Nanobody variants against an SRPBCC family protein from Actinomycetota

This site on the SRPBCC family protein posed a problem of mixed chemistry. Acidic side chains and arginines lay among nonpolar groups, and a binder had to cover them while compensating any charges it stripped of water.

Target sequence: MAPKKIRYQSRSVETHVDATRDAVWQRIVAVIRNEVRPAQELSFEPPWRFAYEVDTADSALDFWQSTVLIRDDGPTCHIAWGLVFDPEPSEAAVDESVEILARMQASLDAIAAELA

Starting nanobody: QVQLVESGGGLVQPGGSLRLSCAASGFSIDSDYIKGMGWFRQAPGQGLEAVAAIIRKSGRTYYADSVKGRFTISRDNSKNTLYLQMNSLRAEDTAVYYCAAKLRAGFYGPDDYDYWGQGTLVTVSS

The two are predicted to dock like this:
């Protein structure tokens, strides 16, 4: 009997920013460290990649890892922010993931507005 | 009816200490619905600053860099009360301090907290 393939749920939000990658990097790192407060930083590669894990003890999620990726487009940039969570999420976990993604998008929109 | 009431603010000299209390009523601070609690502050003409937070279930704490090593967040579930012990106070700690509780996991910014107290004024001055 072949082992079962485990597929985590993966979603992302993204935005274009009329500012340099370095400027967006400084702002998103601050949001992550001050407002998300990861339990563990998995990779930290300035100015383009930050991956981390969040403590889910008080969450309906059993698993939460996220990655920020910033593509340099010259005077502007593109930022993507991913959420990887439970392979078979409960209804409550699905609802929380939607709320988390909306909050992640709001953060990107705020950064884009601030730096434009 | 949910209520958070801060107390313990006042006037203190630089280098002094204060202990803030936040009494909760209408809910248990150890309830499954409460994902965390925290303290925020607002100095005159400034926005809200996150000072400290505690995750309800794990008890893990977070502090702003400006207060690390000087402030301690704690809770007493039997008294349904959150505390902020503030030591080595400085003039820049002068602010109205707010207690807050969150019903959602994840982010710990001011928009992520659902219940708020009225605030207690802390003034650090010679």
């Amino acid at each position: 009997m072949a082992p079962k393939k485990i597929r985590y749920q993966s979603r992302s939000v993204e935005t274009h920013v009329d500012a340099t990658r370095d400027a967006v990097w400084q702002r998103i790192v601050a949001v992550i460290r001050n407002e998300v407060r990861p339990a563990q930083e998995l990779s930290f590669e300035p100015p383009w990649r930050f991956a981390y894990e969040v403590d889910t003890a008080d969450s309906a999620l059993d698993f939460w890892q996220s990655t920020v990726l910033i593509r340099d487009d010259g005077p502007t940039c593109h930022i993507a922010w991913g959420l990887v969570f439970d392979p078979e999420p409960s209804e409550a976990a699905v609802d929380e993931s939607v709320e988390i993604l909306a909050r992640m998008q709001a953060s990107l929109d705020a950064i884009a507005a601030e730096l434009a | 009816q949910v209520q958070l009431v801060e107390s313990g603010g006042g006037l203190v000299q630089p280098g002094g200490s204060l202990r803030l209390s936040c009494a909760a009523s209408g809910f248990s601070i150890d309830s499954d619905y409460i994902k965390g609690m925290g303290w925020f502050r607002q100095a005159p003409g400034q926005g809200l600053e996150a000072v400290a937070a505690i995750i309800r279930k794990s008890g893990r704490t977070y502090y702003a860099d400006s207060v690390k090593g000087r402030f301690t967040i704690s809770r007493d579930n039997s008294k349904n009360t959150l505390y902020l012990q503030m030591n080595s106070l400085r003039a820049e700690d002068t602010a109205v301090y707010y207690c807050a509780a969150k019903l959602r996991a994840g982010f710990y910014g001011p928009d992520d907290y659902d219940y708020w107290g009225q605030g207690t004024l802390v003034t650090v001055s010679s």

All structures and changes in binding were predicted, and none was measured. Residues were numbered sequentially along each chain, without an antibody numbering scheme. Each trial was built on and compared with the working design, the best so far.

1. The first substitutions were R to Y at position 56 (CDR2) and F to H at 107 (CDR3). If these were made, binding would probably be severely compromised. Binder R56 had formed a salt bridge with target D58, while binder F107 had nestled among target E35, V36, W81, R103 and M104. The variant could not be placed reliably, perhaps owing to the lost charge, the more polar ring, or both.

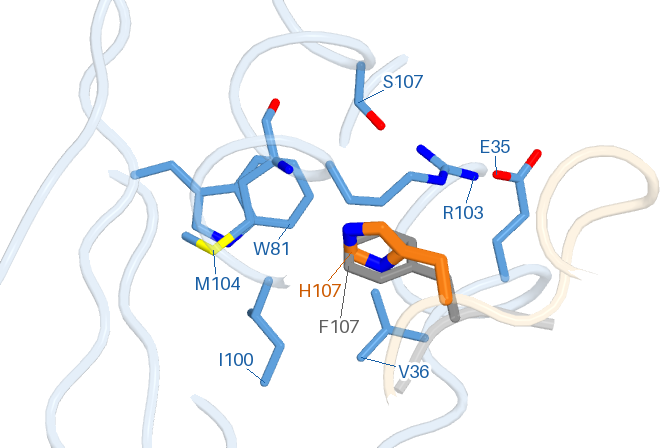
Binder F to H at 107, overlaid on the earlier pose near target V36, W81 and M104, with the old side chain gray, the new orange and target residues blue. Each close-up shows one of several predicted models, with close polar atoms joined by dashes; the description keeps to bonds found in a majority of the models.

2. With F to Y at position 107 and D to G at 112, both in CDR3, predicted binding fell sharply. No dependable pose emerged. Tyrosine may have brought a hydroxyl into a snug, partly nonpolar patch, and glycine removed the carboxylate that had paired with target R103.

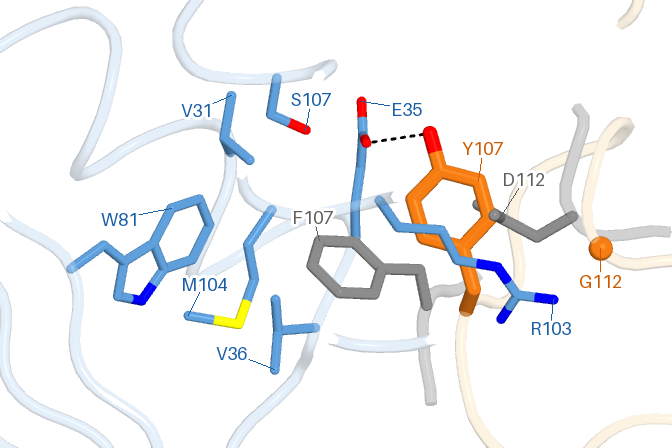
Binder F to Y at 107 and D to G at 112, with target E35, W81 and R103.

3. In the variant with S to P at position 58 (CDR2) and D to S at 111 (CDR3), modelled binding was stronger than in the working design. Binder S58 had grazed target D55, A57 and D58, whereas proline brushed only A57. Binder position 111 gained a faint contact with target R103. Such marginal contacts did not explain the gain. Both substitutions were kept.

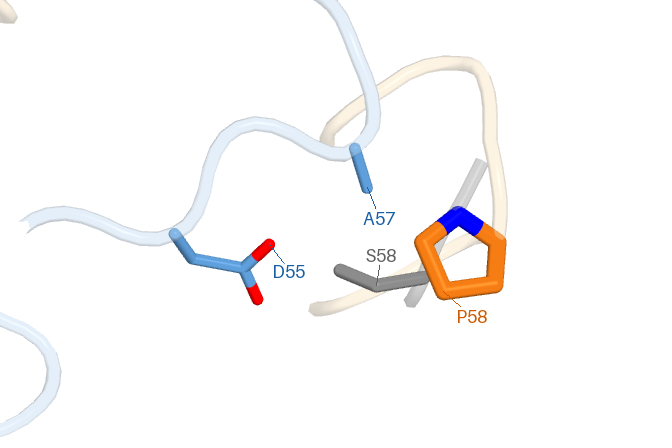
Binder S to P at 58, with target D55 and A57.

4. Next came K to E at position 35 (CDR1), F to Y at 107 and Y to K at 108 (CDR3). These would probably weaken binding greatly. The model found no convincing arrangement. Binder K35 had lain near target D58, which glutamate might repel, and binder Y108 had shared a backbone hydrogen bond with target E35. Tyrosine at 107 was again a suspect.

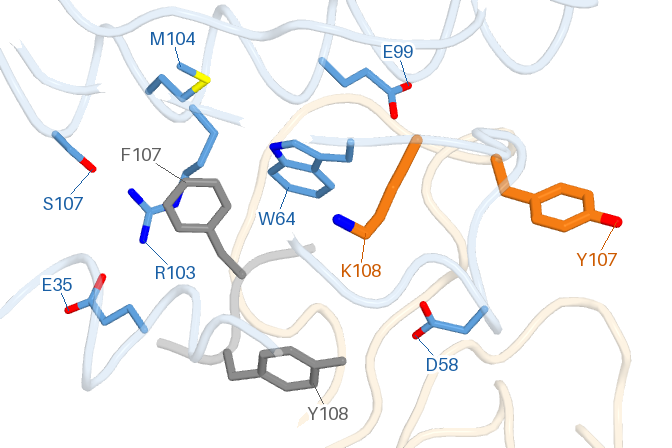
Binder F to Y at 107 and Y to K at 108, overlaid on the earlier pose near target E35, W64 and R103.

5. With R to N at position 104 and D to W at 112, both in CDR3, computed binding dropped steeply. The pose became uncertain. Binder R104 had only skimmed target E99, so trading the salt bridge between binder D112 and target R103 for a bulky indole seemed the likelier cause.

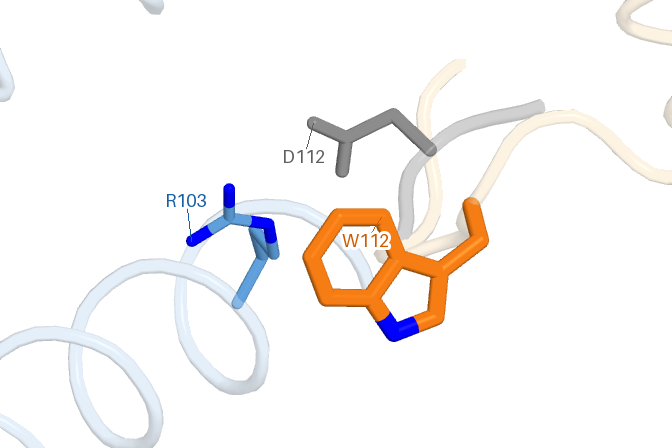
Binder D to W at 112, overlaid on the earlier pose beside target R103.

6. In the variant with I to L at position 29 (CDR1), A to S at 105 and Y to F at 113 (both CDR3), predicted binding was weaker than in the working design. Binder A105 had rested against target D58 and S59. Serine kept the latter contact and hydrogen-bonded to the backbone of target D58, perhaps without repaying the cost of desolvation. Binder positions 29 and 113 made no lasting contact before or after, but could have affected loop shape.

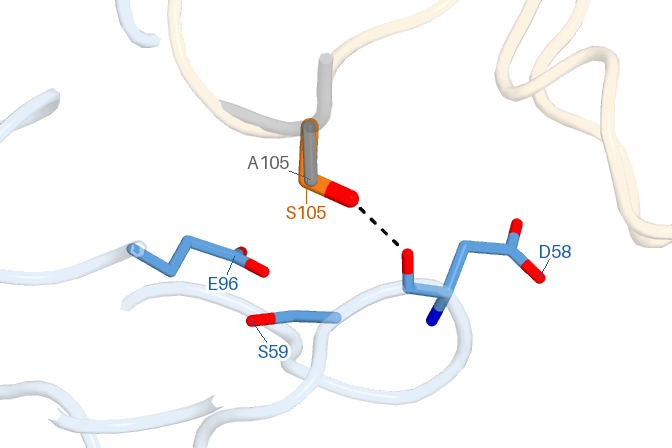
Binder A to S at 105, with target D58, S59 and E96.

7. This trial changed I to T at position 55 and K to M at 57, both in CDR2. If these were made, binding would probably be improved. Binder I55 had merely leaned on target D58, whereas threonine hydrogen-bonded to it, a plausibly better match for an acid. Binder K57 had lightly touched target A57 and D58, while methionine settled against both and bonded to D58 through its own backbone. The pair was carried forward, with neither tested alone.

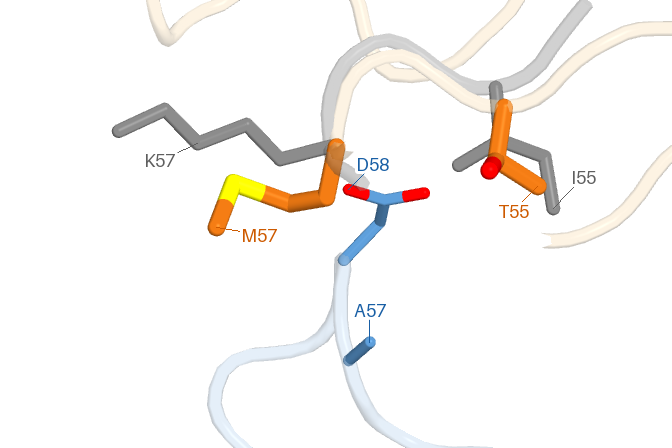
Binder I to T at 55 and K to M at 57, with target A57 and D58.

8. With A to F at position 53 (CDR2), G to S at 106 and G to Q at 109 (both CDR3), expected binding fell heavily. Binder A53 had sat near target R37, and both glycines near target E35. No trustworthy pose remained. Larger residues may have crowded the interface or disfavored turns that glycine allowed.

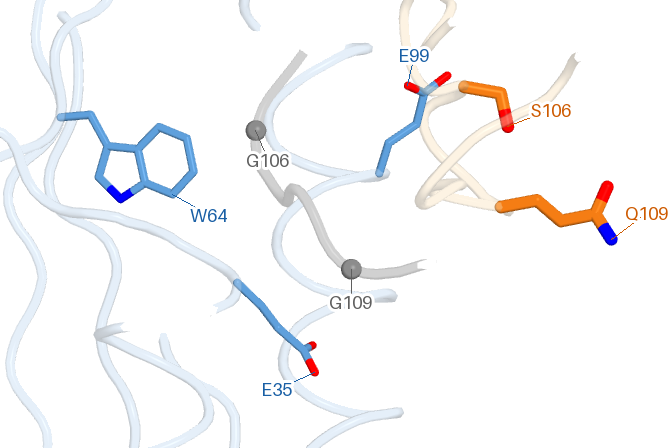
Binder G to S at 106 and G to Q at 109, overlaid on the earlier pose near target E35, W64 and E99.

9. In the variant with M to R at position 57 and F to N at 107, modelled binding was far weaker than in the working design. Its placement was unresolved. Arginine might have disturbed the packing against target A57 and D58, and small, polar asparagine seemed a poor replacement for a ring against target V36, W81 and M104.

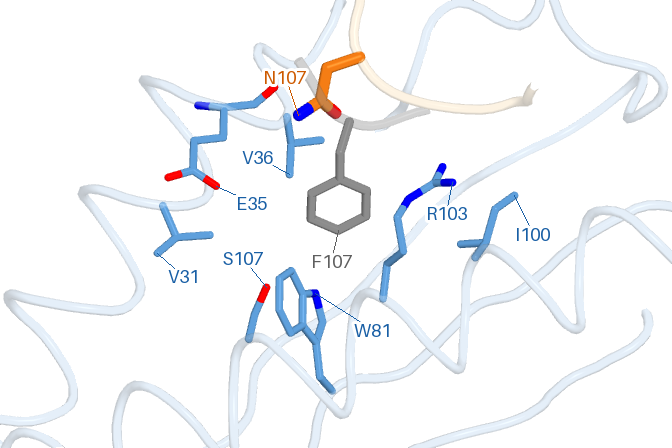
Binder F to N at 107, with target V36, W81 and R103.

10. The substitutions were K to N at position 35, A to K at 105 and F to R at 107. Together they would probably impair binding badly. No credible complex was obtained. Long, charged chains may have fitted neither the space beside target S59, where binder A105 had sat, nor the patch that had held binder F107.

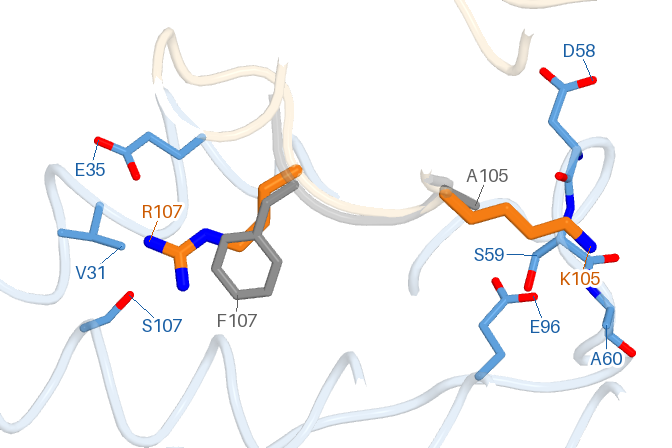
Binder A to K at 105 and F to R at 107, overlaid on the earlier pose near target E35, D58 and S59.

11. With Y to N at position 62 (CDR2) and D to N at 112, predicted binding plunged. Binder Y62 had lain against target R37. An amide at 112 should have eased repulsion from nearby target E35, but could not form the salt bridge with target R103. Without a reliable pose, the lost ring and lost charge both remained possible causes.

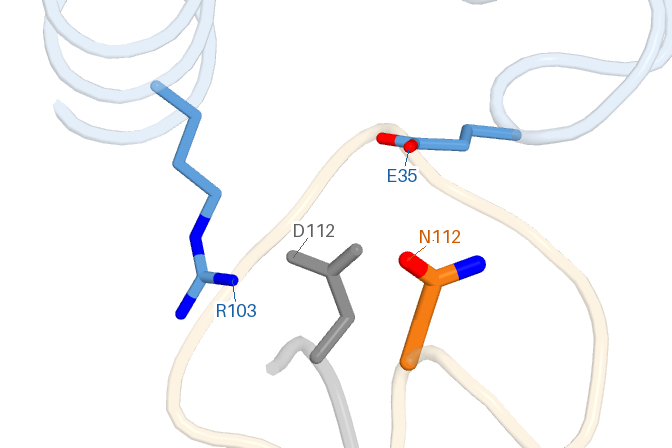
Binder D to N at 112, with target E35 and R103.

12. In the variant with Y to R at position 33 (CDR1), M to K at 57 and P to A at 110 (CDR3), computed binding was about as strong as in the working design. Lysine retained the backbone hydrogen bond to target D58 and exchanged packing there for a bond to the backbone of target A57. Binder positions 33 and 110 stayed without steady contacts. The working design was unchanged.

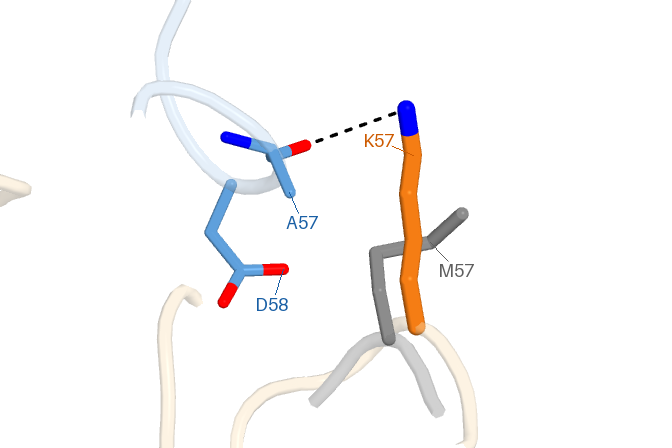
Binder M to K at 57, with target A57 and D58.

13. This trial changed R to K at position 56 and F to V at 107. If these were made, binding would probably be greatly compromised. The variant had no well-defined pose. Binder R56 had bonded to target D58 through its backbone, as lysine also could, so suspicion fell on valine, which was nonpolar but perhaps too short to replace the ring.

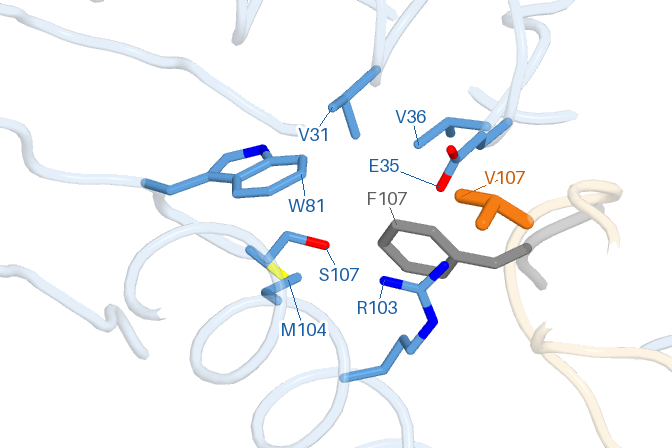
Binder F to V at 107, overlaid on the earlier pose near target V36, W81 and M104.

14. With M to K at position 57, P to S at 58 and Y to F at 108, predicted binding rose. Binder K57 lost methionine's packing but kept the backbone bond to target D58. Unlike proline, binder S58 hydrogen-bonded to that aspartate through both backbone and hydroxyl. Binder F108 kept the backbone pairing with target E35 but lost contact with target R37, which gained a bond from the backbone of binder framework residue Y63. All three substitutions were kept, their separate contributions unknown.

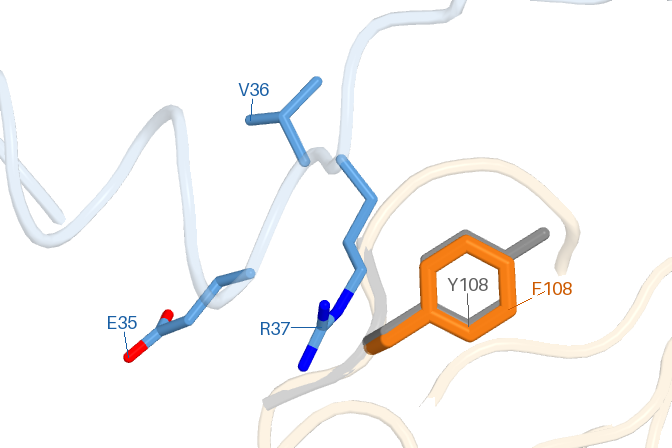
Binder Y to F at 108, with target E35, V36 and R37.

15. In the variant with S to Y at position 58, A to K at 105 and F to Q at 108, expected binding was much weaker than in the working design. The model could not settle on a pose. Added bulk may have broken the serine's bonds to target D58 or crowded target S59, while glutamine may have loosened the backbone pairing with target E35.

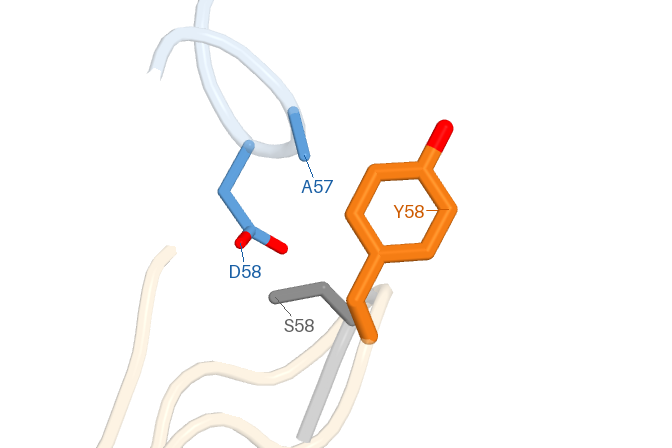
Binder S to Y at 58, overlaid on the earlier pose near target A57 and D58.

The best design came from trial 14 and was predicted to bind far better than the start. With positions 57 and 58 restored, it differed only by I to T at 55, Y to F at 108 and D to S at 111.

Final nanobody: QVQLVESGGGLVQPGGSLRLSCAASGFSIDSDYIKGMGWFRQAPGQGLEAVAAITRKSGRTYYADSVKGRFTISRDNSKNTLYLQMNSLRAEDTAVYYCAAKLRAGFFGPSDYDYWGQGTLVTVSS

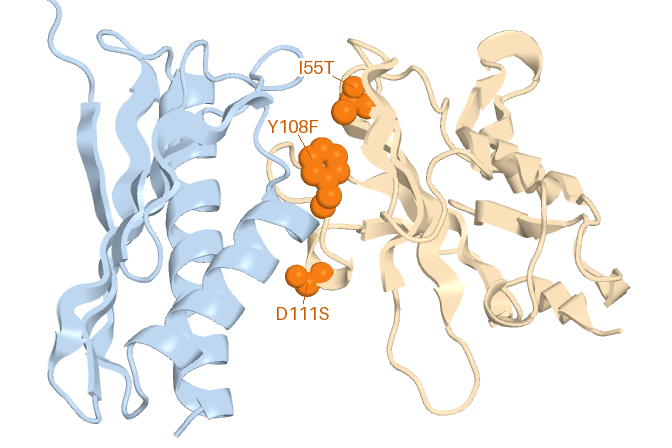
The final complex, with the target pale blue, the binder pale orange and side chains differing from the start as orange spheres.

In CDR3, the predictions favored phenylalanine at binder position 107, against the target's helices and W81, and aspartate at 112, paired with target R103. Every variant replacing either fared far worse, although always alongside other substitutions. They also favored alanine at 105 beside target S59, and an aromatic residue at 108 with its backbone bonded to target E35.

In CDR2, they favored small hydroxyl-bearing residues at binder positions 55 and 58 around target D58, with either lysine or methionine at 57 contributing a backbone bond. Binder R60 paired with target D55, though it was never varied, and binder Y62 lay against target R37. The changes to avoid, on this grouped evidence, were a smaller or more polar residue at binder position 107, loss of the charge at 112 or the ring at 62, and added bulk at 53, 105, 106 or 109.